User: Which surface of the molybdopterin synthase sulfur carrier subunit from Acidobacteriota does this nanobody cover? Here are the two chains I'm starting from.
Target sequence: MRVQVLFFGVLRDLVGRASETLELDEDATVADVLEHYQSRIPKIREMLPSLALSVNQHYSGPGAVLGNGDEVALLPPVSGGACR
Starting nanobody: DVQLVESGGGLVNPGGSLRLSCAASGRTFSTYAMGWFRQAPGKEREFVVAISSSGRTVDAVSLEGRFTISRDNAKNTVYLQINSLRPEDTAVYYCASVRSSPRVVPLDAESYDYWGQGTLVTVSS

Structure prediction before any mutation:
């Protein structure tokens, strides 16, 4: 099955793109997507405890099972900017 | 560093078959997803077929199953078997790799970190 992964904030910079398309095994979960990015970019491993995850714009956990055409967003915590 | 070297390209007749090889060096091959992409003159590089580190394969549907990938981890080599060759298959074929988990195969060229120099396949018209 195919899923699209969306990157925001610092993850977009680390991966170098706003989105990627992955082919997954039919019983794959969000955790499998995370393992791919940890393997590819080891710095992402340090961020995992603080990432928020969504599937099709709904907050989700790493155990969520993915379906064909799903959209997985990896959401880092918002860094503080200048106070306004 | 991972270095990739393609071989086996050449001139072939329509309807024929060709086998390309991609030899990898440098790093442990068994933790990498491997892919084949191609670029015809004047066109964008396109996905052909890929194989996960666990041996799961995926191919471009538009190619009608004529392209088969396999890997030999003992030789650090990936193969592309091309059958029923057509003039539109004329392109430079590139091998690419990226470290990945066993259940994942990236489909975008930009997701791959290491690339070979390419091997030209020409199908006579």
């Amino acid at each position: 099955m195919r899923v699209q992964v969306l990157f925001f904030g610092v993850l977009r910079d680390l991966v170098g793109r706003a989105s990627e398309t992955l082919e997954l095994d039919e019983d794959a979960t969000v955790a499998d997507v995370l393992e791919h990015y940890q393997s590819r970019i080891p710095k992402i491993r340090e961020m995992l405890p603080s990432l928020a995850l969504s599937v099709n714009q709904h907050y989700s956990g790493p155990g969520a099972v993915l379906g064909n055409g799903d959209e997985v967003a990896l959401l880092p915590p918002v860094s503080g900017g200048a106070c306004r | 560093d991972v270095q990739l070297v393609e071989s086996g390209g050449g001139l072939v007749n329509p309807g024929g078959s060709l086998r390309l090889s991609c030899a990898a060096s440098g790093r442990t091959f068994s933790t990498y997803a491997m892919g084949w992409f191609r670029q015809a003159p004047g066109k964008e590089r396109e996905f052909v077929v890929a194989i996960s580190s666990s041996g799961r394969t995926v191919d471009a549907v538009s190619l009608e199953g004529r392209f088969t990938i396999s890997r030999d981890n003992a030789k650090n080599t990936v193969y592309l078997q091309i059958n029923s060759l057509r003039p539109e298959d004329t392109a430079v074929y590139y091998c690419a790799s990226v470290r990945s988990s066993p259940r994942v195969v990236p489909l975008d060229a930009e997701s791959y970190d290491y690339w070979g120099q390419g091997t030209l396949v020409t199908v006579s018209s």

Advisor: It covers a strand edge flanked by charge. In the target, strand residues E20 to L24 run through the middle, with M1 and R2 alongside. Past them lies an acidic loop, D25 to A28. A helix borders the site with D32, E35, H36, S39 and R40, and R17 sits at the far side. The binder reaches this mostly with CDR3, helped by R56 and V58 of CDR2. Nothing here has been measured: structures and binding effects alike are computed predictions. Numbers simply count along each chain, so they are not a standard antibody scheme.

User: Start with R103G and S111Q together, both in CDR3. Is it true, as my colleague thinks, that this variant binds more poorly than the parent sequence?

Advisor: Yes, your colleague is right as far as the model goes: a large loss is predicted. In the parent sequence, R103 forms salt bridges with target D25, D27 and D32; G103 keeps only the backbone pairing with D25. S111 hydrogen-bonds to E20, while Q111 packs on E20 and bonds to the backbone of T21. Losing a positive charge among three acids is a likely cause, though the pair can't be separated. The parent sequence stays.

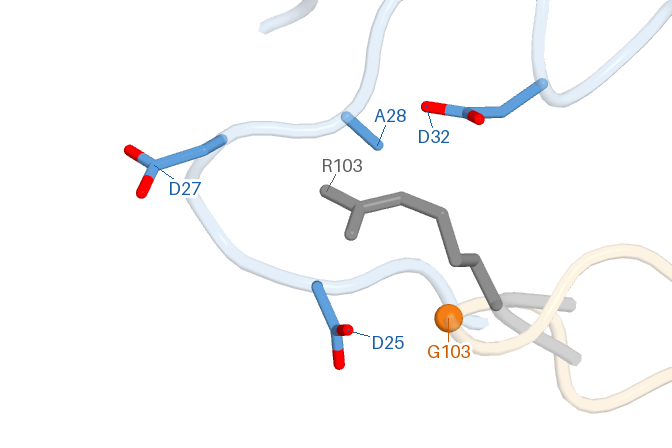
R103G near target residues D25, D27, A28 and D32, with the old side chain in gray, the new one in orange and the target in blue. Each close-up shows one of several predicted models, with close polar atoms joined by dashes; the text follows the consensus of the predictions, so the two can differ.

User: Next, S111Y in CDR3. Does it leave the binding affinity intact?

Advisor: No, affinity is predicted to drop, and by a lot. S111 is a small residue hydrogen-bonded to target E20. With tyrosine there, the model finds no placement it can trust, so no new contacts can be described. A bulky ring may simply be too large for this spot. The parent sequence is unchanged.

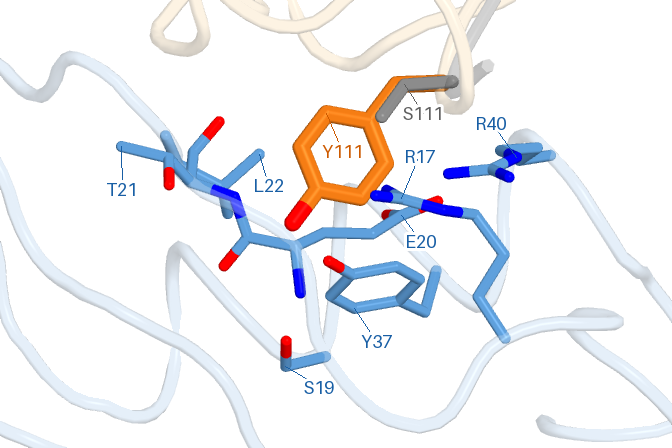
S111Y, laid onto the earlier design's pose, near target residues R17, E20, T21 and R40.

User: Now V58N in CDR2 with S101N in CDR3. Is the pair tolerated without loss of affinity?

Advisor: No, some affinity is lost in the prediction, a plain drop rather than a large one. N58 still packs on target E23 and adds a hydrogen bond to it; N101 still packs on E35 and gains a bond to the backbone of D32. Yet nearby R56 loses its salt bridge with E23 and its bond to the backbone of L24. That loss of charge pairing may outweigh the new polar contacts, but which mutation is responsible stays open. Neither is kept.

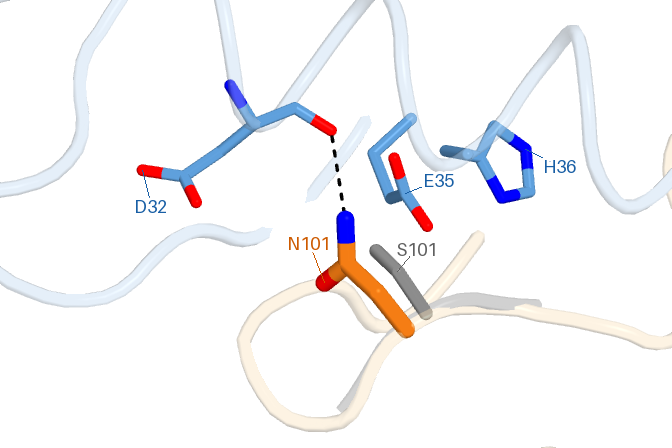
S101N near target residues D32, E35 and H36.

User: What happens to binding in the V104N variant?

Advisor: It likely goes down, with a large predicted loss. V104, in CDR3, packs on target L22, L24 and H36, a mostly greasy patch. The model can't place N104 with any confidence. The reason is probably polarity: asparagine is about valine's size but poorly suited to being buried against leucines. V104 remains.

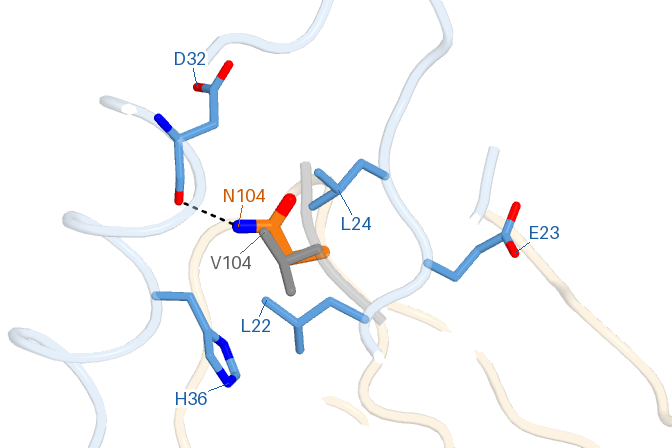
V104N near target residues L22, L24, D32 and H36.

User: Then L107Y with D108S, neighbors in CDR3. My colleague expects weaker binding than the parent sequence. Is that so?

Advisor: Yes, the prediction agrees, and the loss is large. Y107 still packs on target R2, T21, L22 and E23 and adds a hydrogen bond to E23, but the backbone pairing with T21 goes. D108 had a salt bridge with R17 and a bond to the backbone of T21; S108 keeps neither and makes only a slight contact with E20. E110, S111 and D113 pick up contacts with R40, without rescuing the design. Serine's lack of charge opposite R17 is one plausible cause, but the two mutations are not separated. Both are dropped.

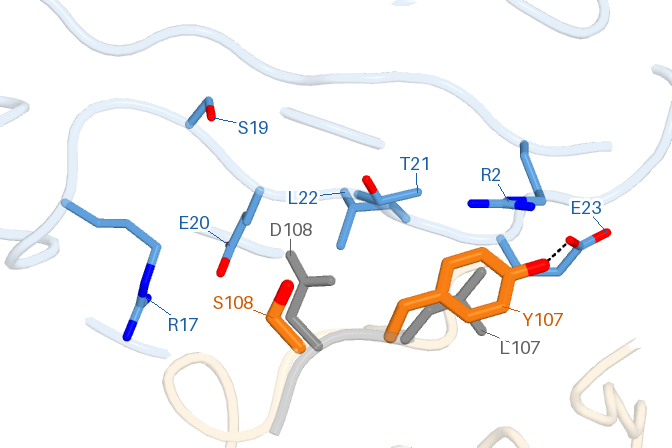
L107Y and D108S near target residues R2, R17, T21, L22 and E23.

User: Does S101Y with E110Y, both in CDR3, leave the affinity intact?

Advisor: Yes, it is predicted to be about unchanged. S101 packs only on target E35; Y101 spreads over D32, E35 and H36 and hydrogen-bonds to D32. E110 gives up its salt bridge with R17, though Y110 still packs on R17 and E20. D108 also gains a bond to T21. Perhaps the added aromatic contact offsets the lost charge pair. With no gain, the parent sequence carries on as it was.

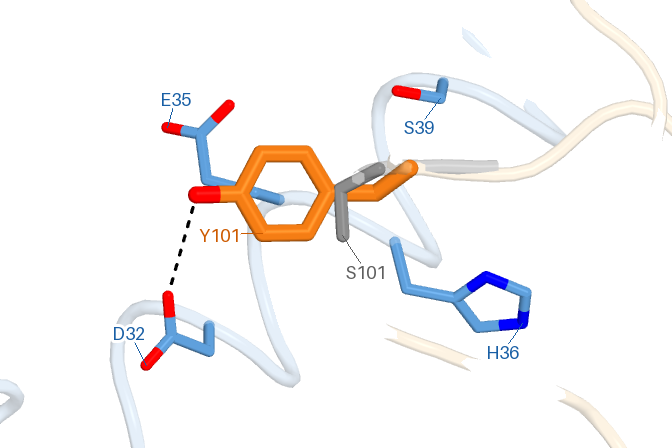
S101Y near target residues D32, E35, H36 and S39.

User: Is V58K in CDR2, combined with L107T in CDR3, tolerated without loss of affinity?

Advisor: No, a large loss is predicted. V58 packs on target E23, while L107 packs on R2, T21, L22 and E23 and pairs backbone to backbone with T21. Neither replacement gets a dependable position in the model. Threonine is smaller and more polar than leucine, so it would probably fill that greasy contact poorly; the share due to K58 is unknown. Neither mutation goes forward.

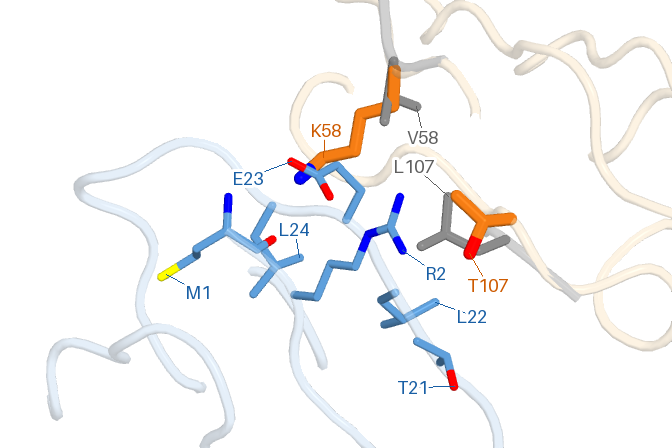
V58K and L107T, laid onto the earlier design's pose, near target residues R2, T21, L22 and E23.

User: What happens to binding with S101G and L107E, both in CDR3?

Advisor: It likely goes down, again by a wide margin. The model is unsure where either new residue sits, so the parent's contacts, S101 on target E35 and L107 across R2, T21, L22 and E23, can't be counted on. E107 would bring a negative charge close to E23, which is a likely problem, although G101 may contribute too. The parent sequence holds.

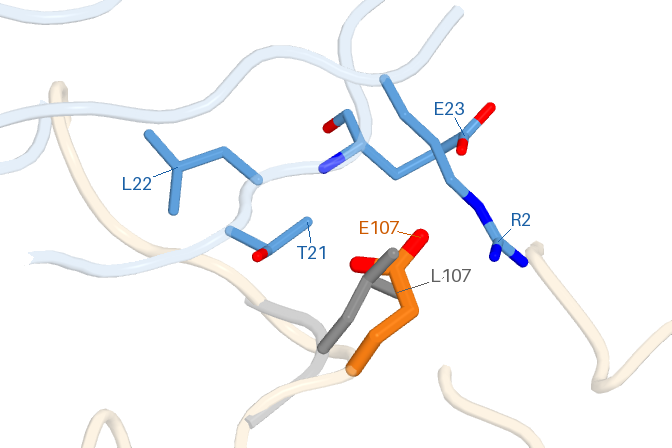
L107E, laid onto the earlier design's pose, near target residues R2, T21, L22 and E23.

User: D108F alone, in CDR3. Is my colleague correct that it binds more poorly than the parent sequence?

Advisor: Yes, much more poorly by the prediction. D108 pairs with target R17 and bonds to the backbone of T21; F108 only packs on T21. P106 also loses its packing on L22, and L107 its backbone pairing with T21. E110 and D113 gain contacts with R40, but these don't make up the difference. Phenylalanine has no charge to offer R17, which probably matters here. D108 stays.

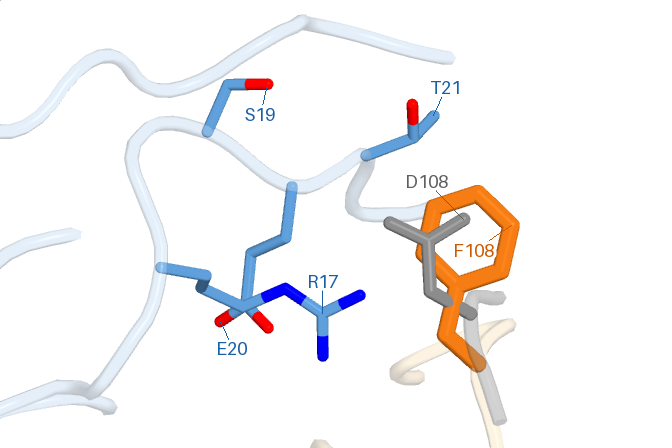
D108F near target residues R17, S19, E20 and T21.

User: Does R99P, also in CDR3, leave the affinity intact?

Advisor: Yes, it is expected to stay about the same. R99 packs on target S39, and P99 does likewise, while R103 additionally packs on A28. R99 had no salt bridge to the target, so losing its charge probably costs little. The mutation brings no clear gain and is not carried forward.

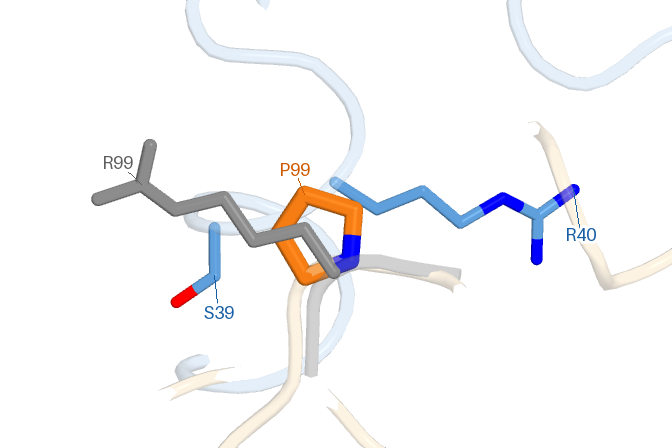
R99P near target residues S39 and R40.

User: Is V105I in CDR3 tolerated without loss of affinity?

Advisor: Yes, and the predicted affinity even improves. The backbone pairing between residue 105 and target E23 is the same before and after, and R56 actually loses its bond to the backbone of L24. The listed contacts therefore don't explain the gain. V105I is kept, and the parent sequence now carries I105.

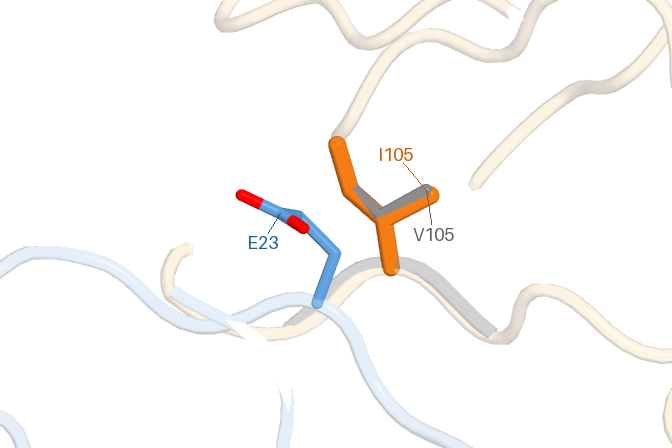
V105I near target residue E23.

User: On that new parent, what happens to binding with S101A in CDR3?

Advisor: It likely stays put. S101 packs on target E35; A101 does the same and also touches H36. Serine made no hydrogen bond to the target here, so removing its hydroxyl probably gives little away. S101 remains in the parent sequence.

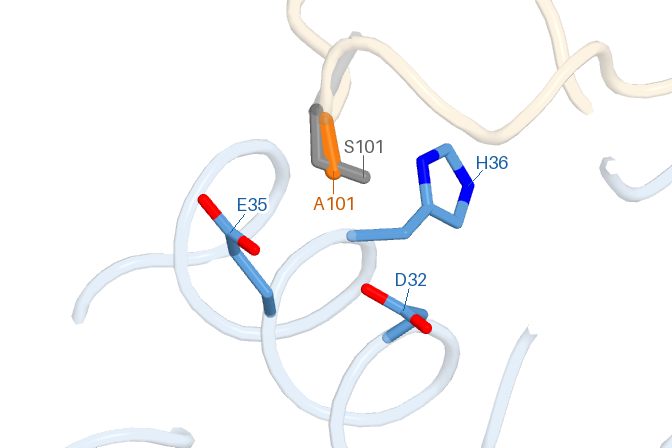
S101A near target residues D32, E35 and H36.

User: Now V58I in CDR2 with S111G in CDR3. My colleague thinks the pair binds more poorly than the parent sequence. True?

Advisor: No, it is predicted to bind more strongly. I58 packs on target E23 just as V58 did. G111 loses the hydrogen bond to E20 and only grazes E20 and R40. Meanwhile E110 gains a backbone hydrogen bond to R40, and D113 packs on R40 and forms a salt bridge with it. Glycine's small size may give the loop room for these contacts, but the credit can't be divided between the mutations. Both are kept, alongside I105.

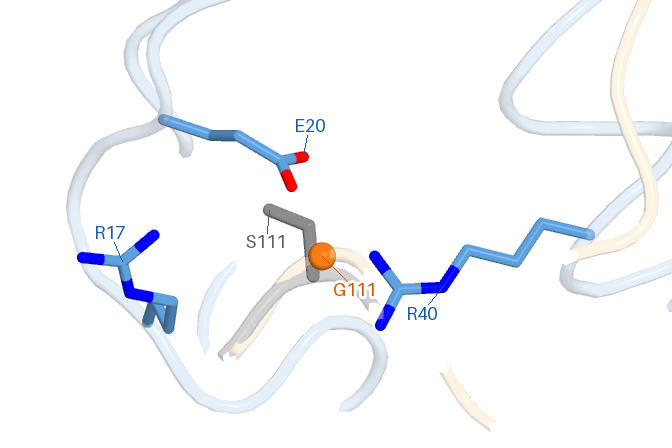
S111G near target residues R17, E20 and R40.

User: With those in place, does D108Y leave the affinity intact?

Advisor: No, a large drop is predicted. Y108 packs on target T21 but loses the salt bridge with R17 and the bond to the T21 backbone, while R103 loses its salt bridge with D27. As with phenylalanine, the ring brings no negative charge for R17. Aspartate stays at 108.

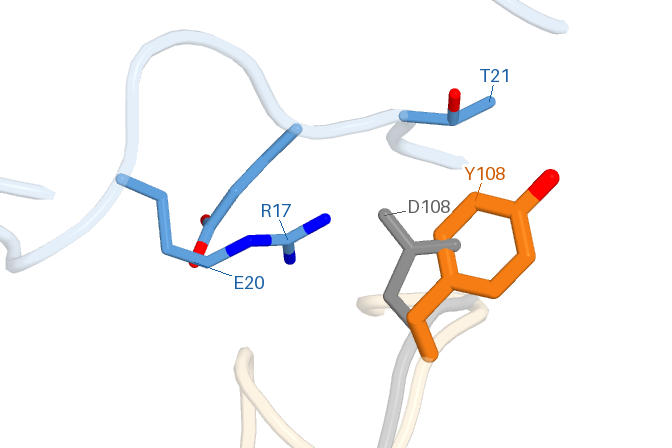
D108Y near target residues R17, E20 and T21.

User: Is S100D with S101L, both in CDR3, tolerated without loss of affinity?

Advisor: No, much of the affinity is lost in the prediction. S100 hydrogen-bonds to target H36, whereas D100 holds no steady contact. L101 still packs on E35. V98, R99 and P106 lose their packing on R40, S39 and L22, and a new bond from R103 to the backbone of D27 doesn't compensate. D100 adds negative charge near D32 and E35, a possible cause, though L101 may share the blame. The parent sequence is unchanged.

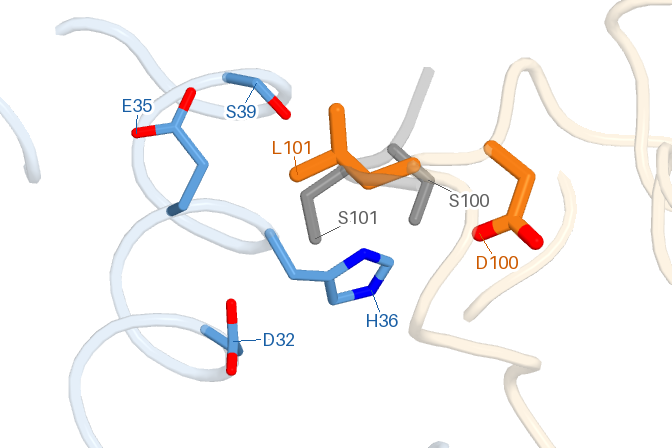
S100D and S101L near target residues D32, E35, H36 and S39.

User: What happens to binding in the V104L variant?

Advisor: It likely goes down, a plain loss but not a large one. L104 packs on the same target residues as V104: L22, L24 and H36. However, R103 loses its salt bridge with D25, and P106 its packing on H36. Leucine's extra bulk may disturb these neighbors. Valine is retained.

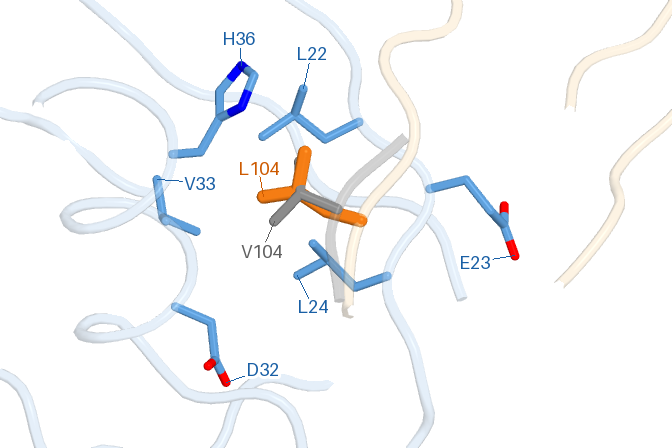
V104L near target residues L22, L24, D32 and H36.

User: S101A again, this time on the parent with I58, I105 and G111. Does my colleague have it right that it binds more poorly?

Advisor: No, here it is predicted to bind more strongly. A101 again packs on target E35 and H36, where S101 touched only E35, but R103 loses its salt bridge with D27. The same swap was neutral on the earlier parent, so its value seems to depend on the surrounding sequence, and the contacts don't show why. A101 joins the parent sequence.

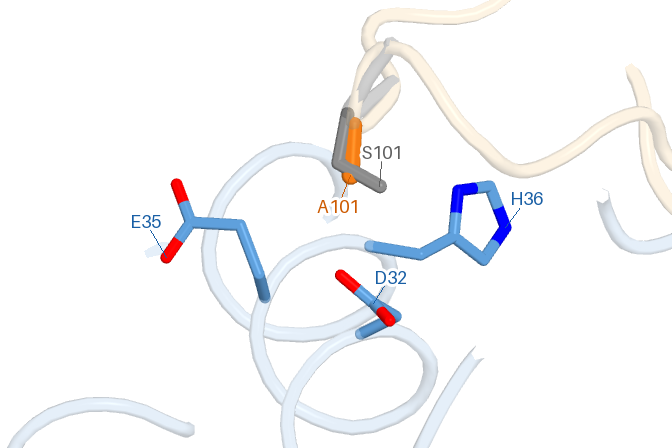
S101A near target residues D32, E35 and H36.

User: Does R56K in CDR2, with P106L in CDR3, leave the affinity intact?

Advisor: No, affinity is expected to drop plainly. K56 keeps the packing and salt bridge with target D25. L106 trades P106's contact with H36 for one with E20, still packing on L22. R103 suffers most: it loses its backbone pairing with D25, its bond to the backbone of E26 and its packing on D32. Since K56 keeps its charge pairing, the cause may lie with L106, but the pair was not split. Neither is kept.

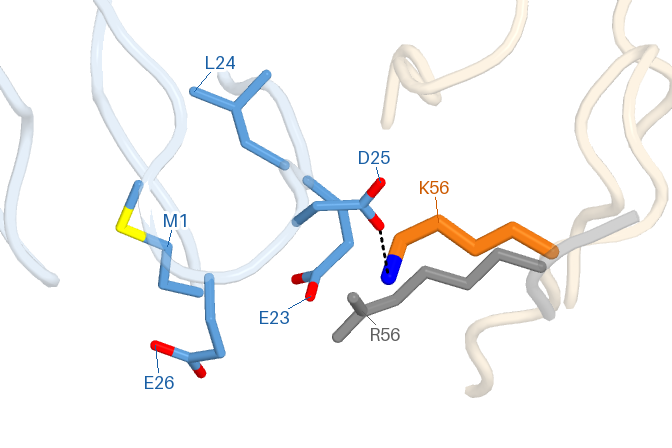
R56K near target residues E23, L24, D25 and E26.

User: And L107A in CDR3: is it tolerated without loss of affinity?

Advisor: No, a large loss is predicted. A107 keeps the backbone pairing with target T21 and packs on it, but L107's packing on R2, L22 and E23 disappears. D108 also stops packing on R17, while V104 gains contact with D32. Since the backbone pairing survives, the missing side-chain bulk is the likely reason. L107 stays.

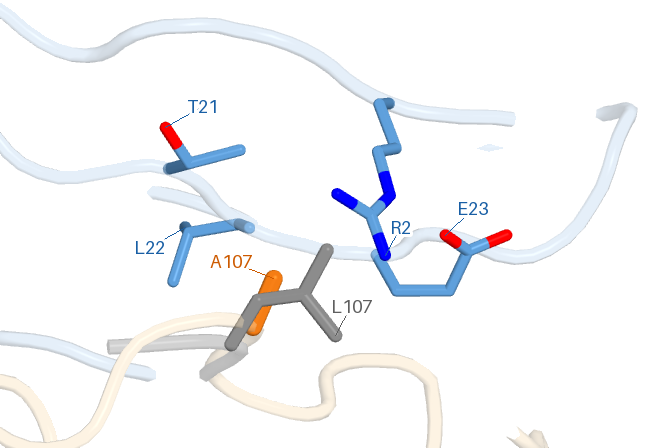
L107A near target residues R2, T21, L22 and E23.

User: Where does that leave the design, and what does this target want from a binder?

Advisor: The best design carries V58I, S101A, V105I and S111G, and its predicted improvement over the start is large.
Best design: DVQLVESGGGLVNPGGSLRLSCAASGRTFSTYAMGWFRQAPGKEREFVVAISSSGRTIDAVSLEGRFTISRDNAKNTVYLQINSLRPEDTAVYYCASVRSAPRVIPLDAEGYDYWGQGTLVTVSS

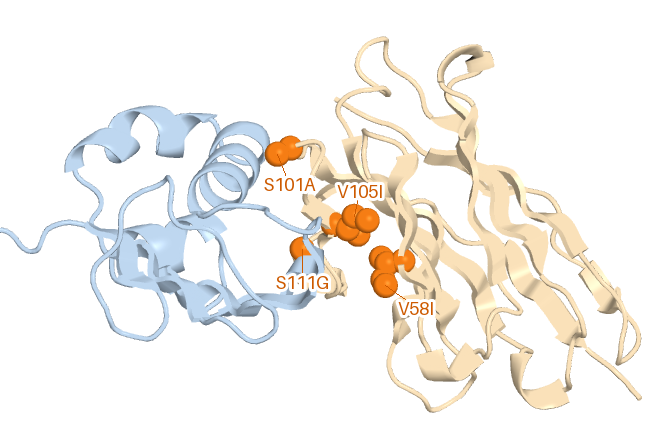
The whole complex, with the target in pale blue, the binder in pale orange and the side chains that differ from the start as orange spheres.

Advisor: The predictions favor a greasy center with charges matched around it. At 107, keep leucine against R2, L22 and E23: alanine alone costs a lot, and tyrosine, threonine and glutamate all fail in pairs. At 104, keep valine against L22, L24 and H36; asparagine is much worse, and even leucine is worse. Isoleucine is favored at 105, for reasons the contacts don't reveal.

Around that center, keep aspartate at 108 for R17, since aromatic rings there are costly. An arginine at 103 suits the acidic D25 and D32, though its loss was tested only alongside another mutation. A positive charge at 56 also faces D25, but lysine was tried only with P106L, so arginine's advantage is unproven.

At 111, avoid tyrosine; glycine looks good, though only in company with I58, whose own share is equally unclear. Position 101 accepts alanine, with a benefit that depends on context. Position 99 tolerates proline, so it seems to carry little of the predicted binding.